# Antibody Fv replacements against a Nitrospirota PH domain-containing protein

Target, a PH domain-containing protein from Nitrospirota: MHYVRIGKKALNLDSIAYCEVQAWQDELTVKVYFTGSANNTPLVFGEAEAKDLWKYLEYIAEKPV

Starting Fv, with VH and VL each numbered sequentially: VH: QVQLVQSGAEVKKPGSSVKVSCKASGGIFSYAFISWVRQAPGQGLEWMGWIYPINGRTNYAQKFQGRVIITADESSNTAYMELNSLKSEDTAVYYCAKLIIFLDIRKGTIIGIVLDIWGQGTMVTVSS VL: DIVLTQTPLSLPVSLGDQASISCRSSQSVLYSKNNTFLHWYLQKPGQSPKLLIYKVSNRASGVPDRFSGSGSGTDFTLKISRVEAEDLGVYFCSQSVHGPPVTFGAGTKLELK

This is the structural model for those sequences.
């Protein structure tokens, strides 16, 4: 299992299905959608937590498409 | 509220170049991706490419590869699109847009994008 | 590239009518469950395009609930339950599955009879 610490939370990277990433007025928002969620309800990160999470994720956005 | 403000209309001769600017209000560029899309008069929309302003990485549509240069200046919250070797068929309104992106973490890939906020458009007319 | 075919290209209506616009893709735009990357934009006369609906059925902020999107696989529909004057313009479907390139339908002009 691969975990990252974001603020006071530990996220299991293996349980993440996909993320939605947007910036609005100086605020970064990352919504994390987990595998097996019946309602497809995301965990929403903003402010400092979103910036910390993005550091682990931005390498994906830097790849050639 | 949040706006992308583009530079004014341009009239150009064939063979020349144009550089359109797109300035974001606030600090939107800190983590935003910017796309460029054009629309010829009476025609549909055509995606040109995008940039991630923090590191300058770009992706261009095949049609524009070699003629388009997309750049950004994070310190001024401004993106630029330069189109070279202009032809009459490049006459269009050029739009910038801020993206929402979707990532598959396990596969490590971008799986979708949405053009969320659009600039007002910049008319570029190419005529001899 | 994935080709999007919109029908009709012109849709004359009276205010208060229901309207329905179709978008068909040449390939599936489904990535995974809950991730079908088919979107709708509205371009009002003299304005830039604006996001209306993303991922088939999600309304963008400020979009009235008289707009609804549906569909799956390769066949998608935008519906307007009661057309208002502010809804007139050109509707574009768009796909972005697997990221770029983004492609657009040719547009459907919603106009008064």
């Amino acid at each position: 299992m691969h975990y990252v610490r974001i603020g006071k939370k530990a996220l299991n990277l293996d349980s993440i299905a996909y993320c939605e990433v947007q910036a609005w007025q100086d605020e970064l928002t990352v919504k994390v959608y987990f595998t097996g969620s019946a309602n497809n309800t995301p965990l929403v990160f903003g402010e400092a937590e979103a910036k910390d999470l993005w550091k682990y994720l931005e390498y994906i956005a830097e790849k050639p498409v | 509220q949040v706006q992308l403000v583009q530079s004014g209309a341009e009239v150009k001769k064939p063979g020349s170049s144009v550089k359109v600017s797109c300035k974001a209000s606030g600090g939107i560029f800190s983590y935003a991706f910017i796309s460029w899309v054009r629309q010829a008069p009476g025609q549909g929309l055509e995606w040109m490419g995008w940039i991630y302003p923090i590191n300058g990485r770009t992706n261009y549509a095949q049609k524009f590869q070699g003629r388009v240069i997309i750049t950004a200046d994070e310190s001024s919250n401004t993106a630029y699109m330069e189109l070279n070797s202009l032809k009459s068929e490049d006459t269009a309104v050029y739009y910038c847009a801020k993206l929402i992106i979707f990532l598959d973490i396990r596969k490590g890939t971008i799986i979708g994008i949405v053009l969320d906020i659009w600039g007002q458009g910049t008319m570029v007319t190419v005529s001899s | 590239d994935i080709v999007l075919t919109q029908t009709p290209l012109s849709l004359p209506v009276s205010l208060g009518d229901q309207a329905s616009i179709s978008c068909r893709s040449s390939q599936s735009v489904l990535y995974s469950k809950n991730n079908t990357f088919l979107h709708w934009y509205l371009q009002k006369p003299g304005q830039s395009p604006k996001l209306l609906i993303y991922k088939v059925s999600n309304r963008a902020s400020g979009v009235p609930d008289r707009f609804s999107g549906s569909g799956s696989g390769t066949d998608f529909t935008l519906k307007i339950s009661r057309v208002e004057a502010e809804d007139l313009g050109v509707y574009f479907c768009s796909q972005s599955v697997h990221g770029p390139p983004v492609t657009f339908g040719a547009g459907t002009k919603l106009e008064l009879k």

Nothing was measured in a lab: all structures and effects described here are computer predictions.

## Trial 1: VH 52 and 116

Two VH replacements, Y to F at position 52 (CDR-H2) and D to A at position 116 (CDR-H3), were together predicted to be harmless. Lacking tyrosine's hydroxyl, F52 rested against target W54 instead of hydrogen bonding to it. A116 packed against target W24, whereas the aspartate had only brushed Q22. Gains and losses may have cancelled, and the starting design remained the baseline.

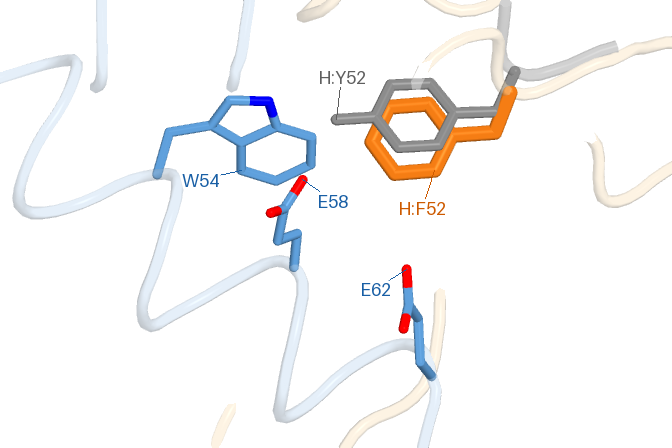
VH Y to F at position 52 with target W54, E58 and E62; the old side chain is gray, the new one orange and the target's residues blue. Each close-up shows one of several predicted models, with close polar atoms joined by dashes; a bond that most other predictions lack is treated as absent in the text.

## Trial 2: VH 103

Replacing L with F at VH position 103, in CDR-H3, was predicted to be very harmful. The leucine had made a backbone hydrogen bond with target C19 while its side chain lay against V21 on the same strand and the helical W54 and I60. With phenylalanine, the complex could not be modelled reliably. A rigid ring may have been too bulky for the space between strand and helix.

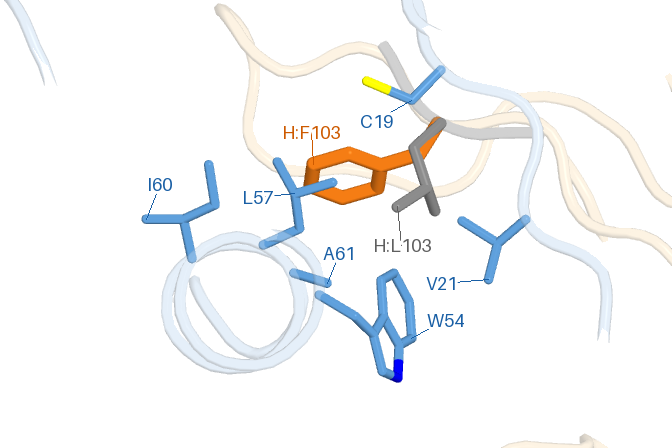
VH L to F at position 103, with target C19, V21, W54, L57, I60 and A61.

## Trial 3: VH 103

L to V at VH position 103 was predicted to be harmful, though less so than phenylalanine. Again no dependable binding mode emerged. Valine is shorter and branches next to the backbone, so it may have failed to reach the surface that leucine covered. The baseline kept L103.

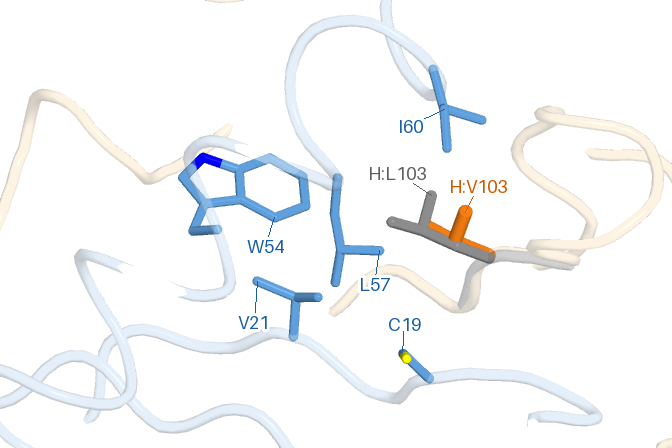
VH L to V at position 103, with target C19, V21, W54, L57 and I60.

## Trial 4: VH 100, 102 and 103

Three replacements in VH CDR-H3, I to W at position 100, F to V at position 102 and L to W at position 103, were predicted to be very harmful. In the baseline, I100 covered target E20 and Q22, and F102 covered Y18 and E20. The variant's placement was uncertain. Tryptophan at 103 fitted the suspicion about bulk, but any of the three could have contributed.

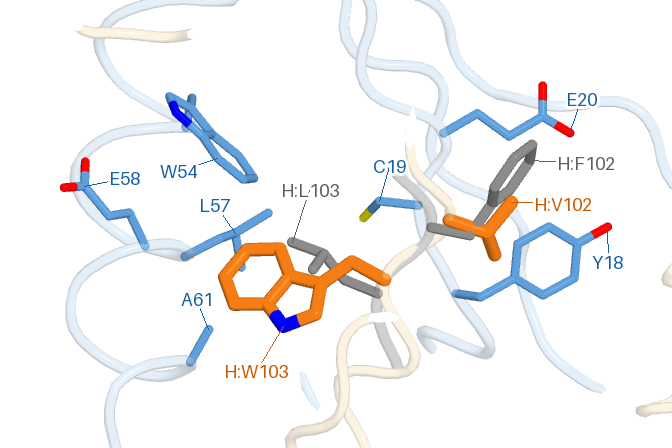
VH L to W at position 103 and F to V at position 102, with target residues including Y18, C19, E20 and W54.

## Trial 5: VH 55

N to H at VH position 55, in CDR-H2, was predicted to be helpful. The asparagine had hydrogen bonded to E62 on the target helix. Histidine preserved that bond and also packed against E62, although VH L103 lost contact with target V21. A ring that supplies both a hydrogen bond donor and a flat surface probably suited the glutamate. This design became the baseline.

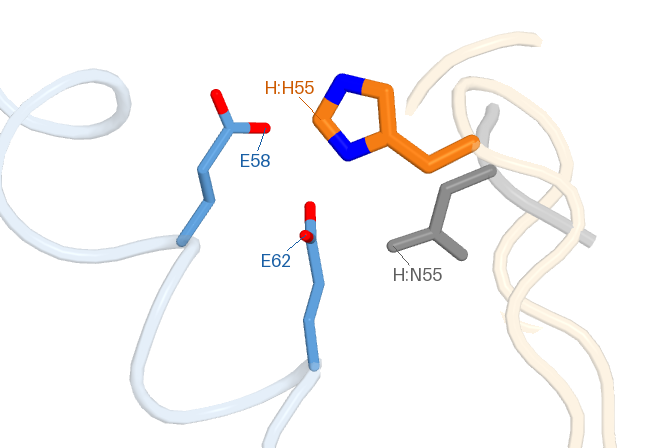
VH N to H at position 55, with target E58 and E62.

## Trial 6: VH 106

The replacement of R by K at VH position 106, in CDR-H3, was predicted to be harmless. Arginine had leaned on target D14, whereas lysine hydrogen bonded to its backbone. The positive charge stayed near the aspartate, and the two contacts seemed roughly equivalent. The baseline did not change.

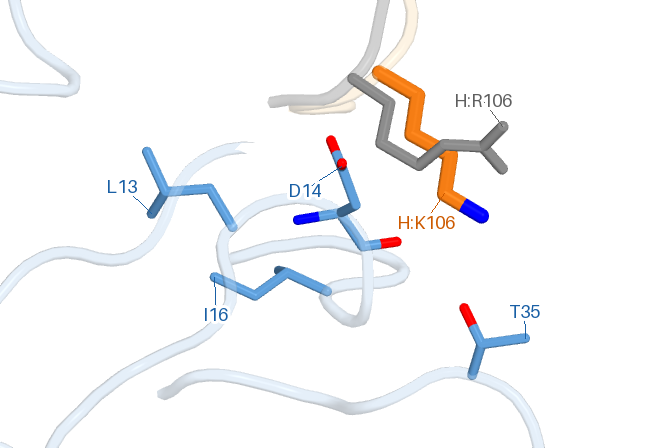
VH R to K at position 106, with target L13, D14, I16 and T35.

## Trial 7: VH 28 and 103

In VH, I to R at position 28 (CDR-H1) with L to M at position 103 was predicted to be harmful. R28 retained a backbone hydrogen bond with target Q25 but gave up isoleucine's packing on Q25, D26 and E27. M103 still bonded to target C19 and touched C19, I60 and A61 in addition to W54. Those extra contacts did not rescue the pair, and the cost could not be assigned to either replacement.

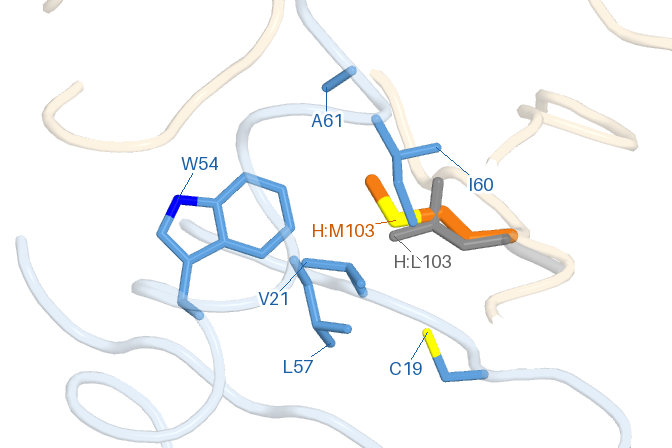
VH L to M at position 103, with target C19, V21, W54, L57, I60 and A61.

## Trial 8: VH 106 and 109, VL 100

R to K at position 106 and T to G at position 109 in VH CDR-H3, plus P to S at position 100 in VL CDR-L3, were predicted to be helpful. K106 both packed on target D14 and bonded to its backbone. G109 grazed target I60 and VL S100 lay against V65, much like their predecessors. VH Y52 gained packing on target E58, while VH G108 lost a hydrogen bond to K63.

Since lysine alone had been neutral, the benefit probably required at least one of the other replacements, perhaps through altered loop flexibility. All three entered the baseline.

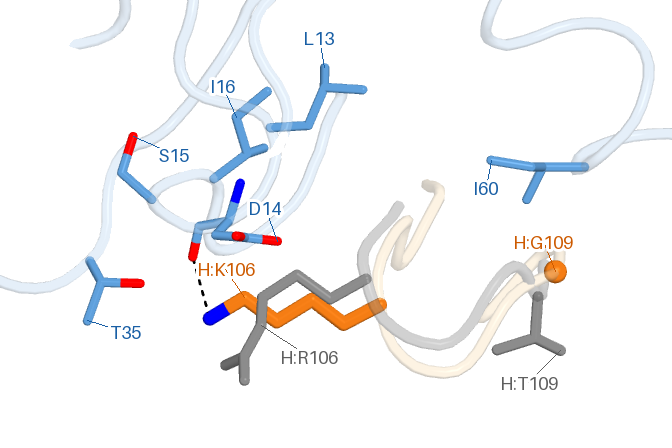
VH R to K at position 106 and T to G at position 109, with target residues including D14, I16 and I60.

## Trial 9: VH 103

L to Y at VH position 103 was predicted to be very harmful. Tyrosine kept the bond to target C19, packed on W54 and L57 as well as A61, and hydrogen bonded to the backbone of L57 and A61. Its neighbours, however, lost contacts: VH F33 with target A61, VH Y52 with E62, and VH I101 with V21. The ring apparently made its own contacts at the expense of the surrounding fit, so leucine stayed.

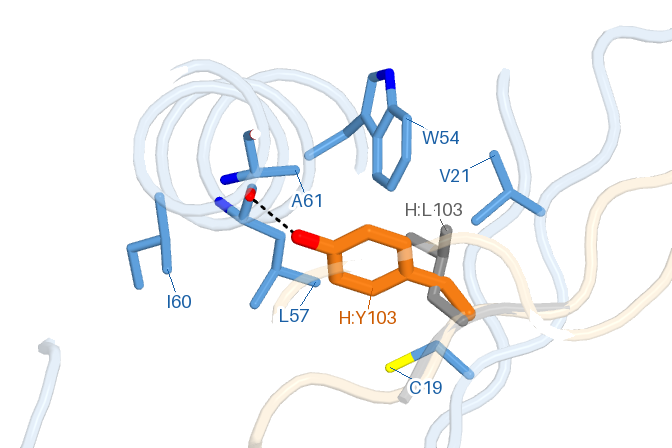
VH L to Y at position 103, with target C19, V21, W54, L57, I60 and A61.

## Trial 10: VH 33, 52 and 54

A very harmful effect was predicted for three VH replacements: F to N at position 33 (CDR-H1), and Y to W at position 52 and I to L at position 54 (CDR-H2). F33 had covered target W54 and A61, and Y52 had hydrogen bonded to W54 and E58, while VH I54 hardly reached E58. No trustworthy complex resulted. Disturbing both aromatic contacts with the helix was a plausible cause, though neither change was tested alone.

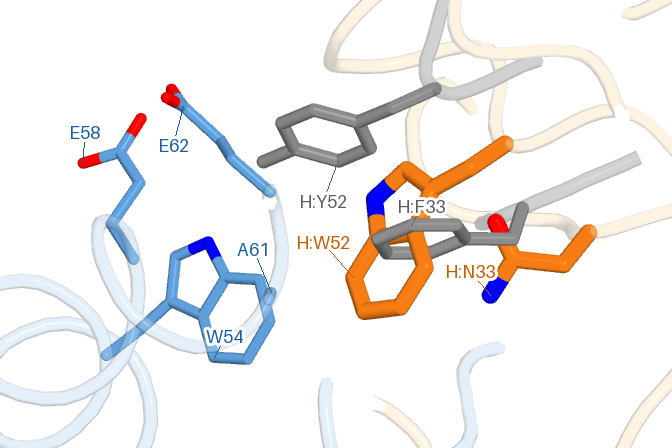
VH Y to W at position 52 and F to N at position 33, with target W54, E58, A61 and E62.

## Trial 11: VH 28 and 98

I to Y at VH position 28 and K to W at VH position 98 (CDR-H3) were predicted to be very harmful together. Y28 reached beyond target D26 to E27 and K51 and made a backbone bond with A23. W98 packed on target A23 and W24, which lysine had only skimmed. Farther away, VH I110 gained backbone bonds with target K63 and V65, while VH Y52 lost E58 and VH V2 lost Q25. The larger rings may have shifted the Fv, but the contacts did not clearly explain so large a loss.

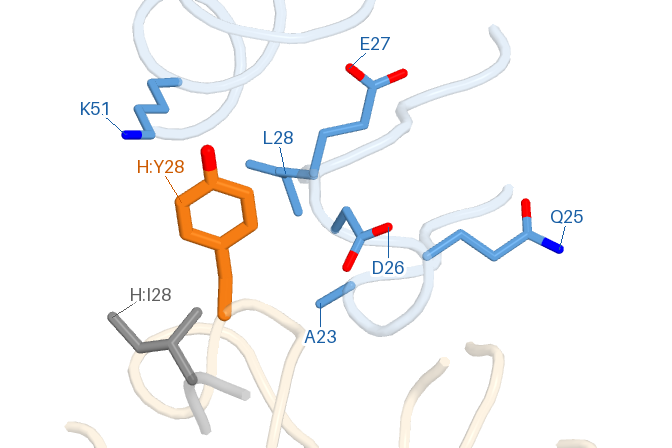
VH I to Y at position 28, with target A23, Q25, D26, E27, L28 and K51.

## Trial 12: VH 103 and 111, VL 35

L to K at VH position 103, I to W at VH position 111 (CDR-H3) and N to V at VL position 35 (CDR-L1) were predicted to be very harmful. VL N35 had rested on target Y18, which VH I111 scarcely touched. The variant could not be placed with confidence. Burying a charge in leucine's nonpolar site would be costly, although the changes beside Y18 may also have mattered.

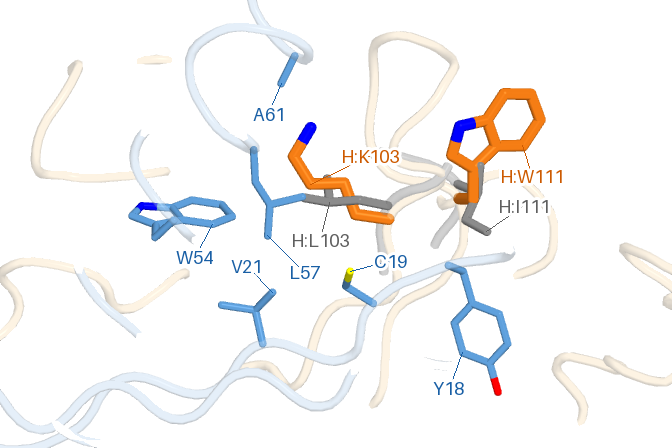
VH L to K at position 103 and I to W at position 111, with target residues including Y18, C19, V21 and W54.

## Trial 13: VH 26, 31 and 101

In VH, G to N at position 26 and Y to K at position 31 (CDR-H1), with I to S at position 101 (CDR-H3), were predicted to be very harmful. Position 26 remained marginal to target Q25. Y31 had packed against target L28, K51 and W54, whereas K31 put a positive charge near K51. S101 hydrogen bonded to the backbone of target V21 but lost isoleucine's packing on V21 and W54. VH F33 and Y52 lost contacts with W54 too. Repulsion and reduced hydrophobic cover were both plausible causes.

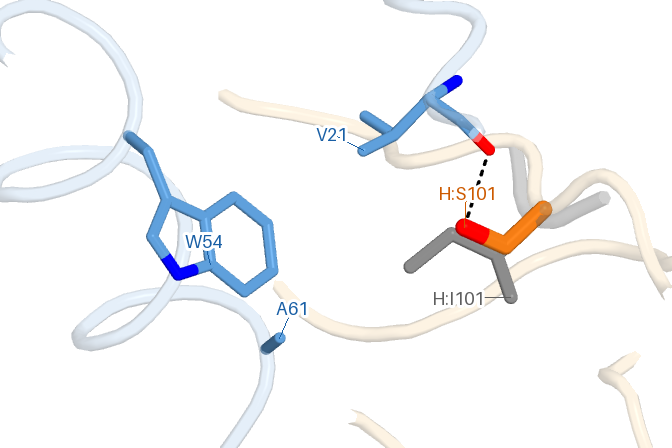
VH I to S at position 101, with target V21, W54 and A61.

## Trial 14: VH 59

N to T at VH position 59, in CDR-H2, was predicted to be harmless. Asparagine had only a slight contact with target V65, and threonine had no consistent one. VH R57 gained a bond to the backbone of target E62, while VH F33 lost A61. Little seemed to depend on this asparagine, and the baseline stood.

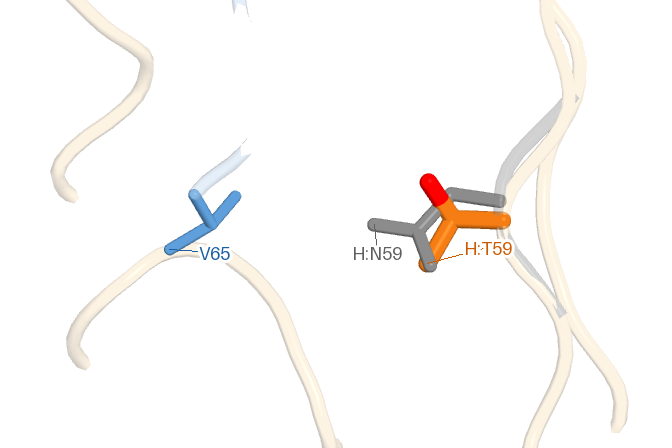
VH N to T at position 59, with target V65.

## Trial 15: VH 26, 52 and 103

Three VH replacements, G to S at position 26, Y to E at position 52 and L to D at position 103, were predicted to be very harmful. No reliable arrangement was found. G26 had been peripheral, but E52 would bring a negative charge toward target E58 and E62, and D103 would put one in a nonpolar site. Either mismatch, or both, could have been responsible.

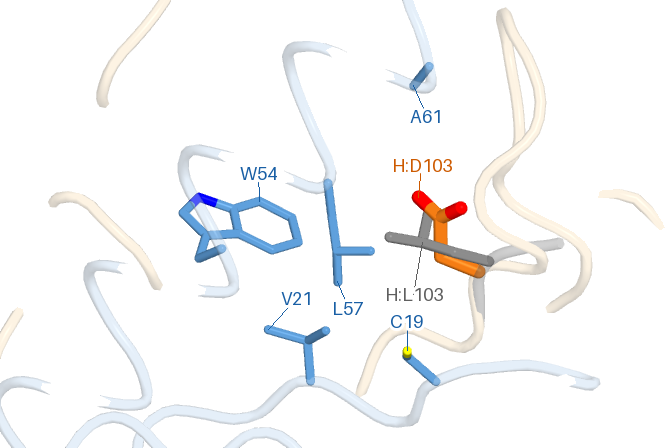
VH L to D at position 103, with target C19, V21, W54, L57 and A61.

## Trial 16: VH 59 and 100

N to D at VH position 59, combined with I to M at VH position 100, was predicted to be very harmful. D59 made no lasting contact, M100 covered target E20 and Q22 as isoleucine had, and VH R57 gained a backbone bond with target E62. These small differences did not explain the result.

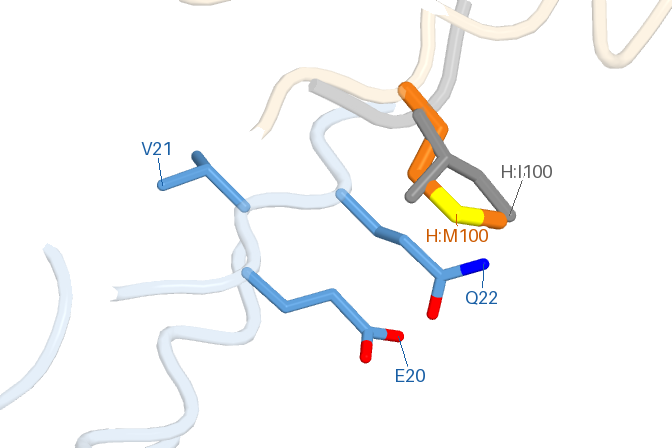
VH I to M at position 100, with target E20, V21 and Q22.

## Trial 17: VH 28 and 104

I to R at VH position 28 and D to G at VH position 104 (CDR-H3) were predicted to be helpful. R28 kept the packing on target D26 and added a salt bridge. G104, like the aspartate, touched the target only lightly. Beside it, VH L103 regained target V21, and VH I105 formed a backbone bond with A17 while losing L57. VH R57 also bonded to the backbone of target E62.

Glycine may have let the loop pair further along the target strand. Arginine had also appeared in the harmful pair of trial 7, without a salt bridge, so neither replacement could take sole credit. Both joined the baseline.

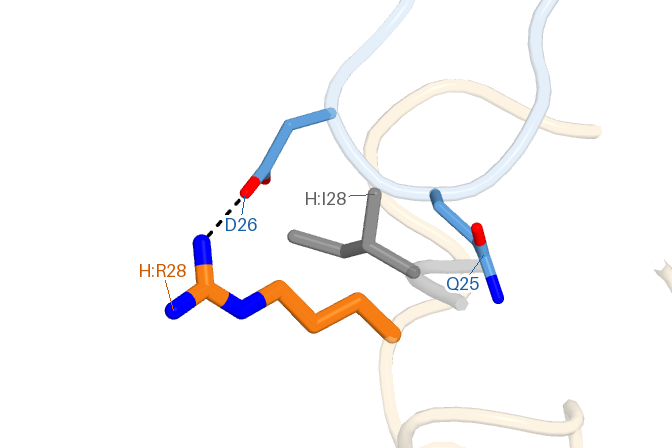
VH I to R at position 28, with target Q25 and D26.

## Trial 18: VH 101

I to T at VH position 101 was predicted to be harmful. The backbone hydrogen bond with target V21 survived, but the side-chain packing on V21 disappeared, as did that of VH K98 on target A23. As with serine in trial 13, a smaller polar residue seemed unable to supply the hydrophobic contact. The baseline kept isoleucine.

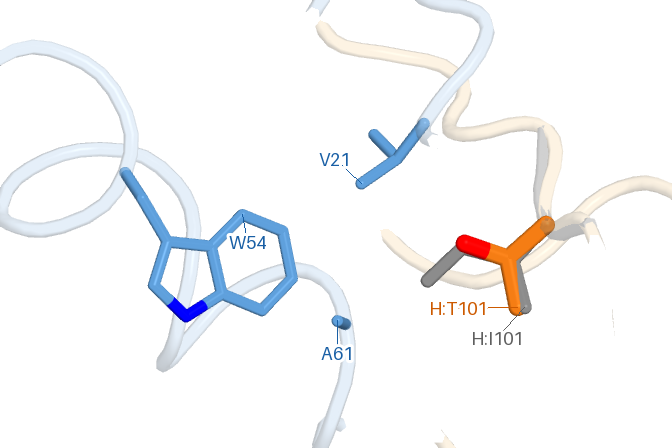
VH I to T at position 101, with target V21, W54 and A61.

## The resulting design and the target's preferences

The best design came from trial 17: VH: QVQLVQSGAEVKKPGSSVKVSCKASGGRFSYAFISWVRQAPGQGLEWMGWIYPIHGRTNYAQKFQGRVIITADESSNTAYMELNSLKSEDTAVYYCAKLIIFLGIKKGGIIGIVLDIWGQGTMVTVSS VL: DIVLTQTPLSLPVSLGDQASISCRSSQSVLYSKNNTFLHWYLQKPGQSPKLLIYKVSNRASGVPDRFSGSGSGTDFTLKISRVEAEDLGVYFCSQSVHGSPVTFGAGTKLELK

It carried VH R28, H55, G104, K106 and G109 and VL S100. Its interface was modelled confidently and was predicted to be far better than the starting one.

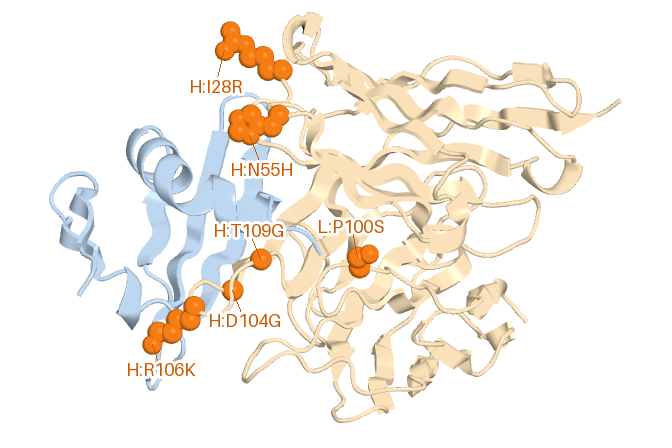
The final complex, with the target pale blue, the binder pale orange and side chains that differ from the start as orange spheres.

The predictions favored a CDR-H3 paired with the target strand, with backbone bonds from VH 101, 103 and 105 to V21, C19 and A17. Nonpolar side chains accompanied that pairing: VH I100 and F102 over target Y18, E20 and Q22, I101 on V21, and I105 on I16, C19 and I60. At VH 103, leucine was preferred to both the shorter valine and the aromatic residues.

Along the target helix, the favored designs kept aromatic VH Y31, F33 and Y52 around W54. Acidic target residues were met by hydrogen bond donors or positive charges: E58 by VH Y52, E62 by VH H55, and D26 by VH R28. Only the histidine's benefit was isolated.

The predictions argued against resizing VH 103 or making VH 101 small and polar. Less directly, from combined replacements, they argued against charge at VH 103, positive charge facing target K51, and negative charge facing E58 and E62. They favored preserving the fit across strand and helix over adding contacts at any one residue.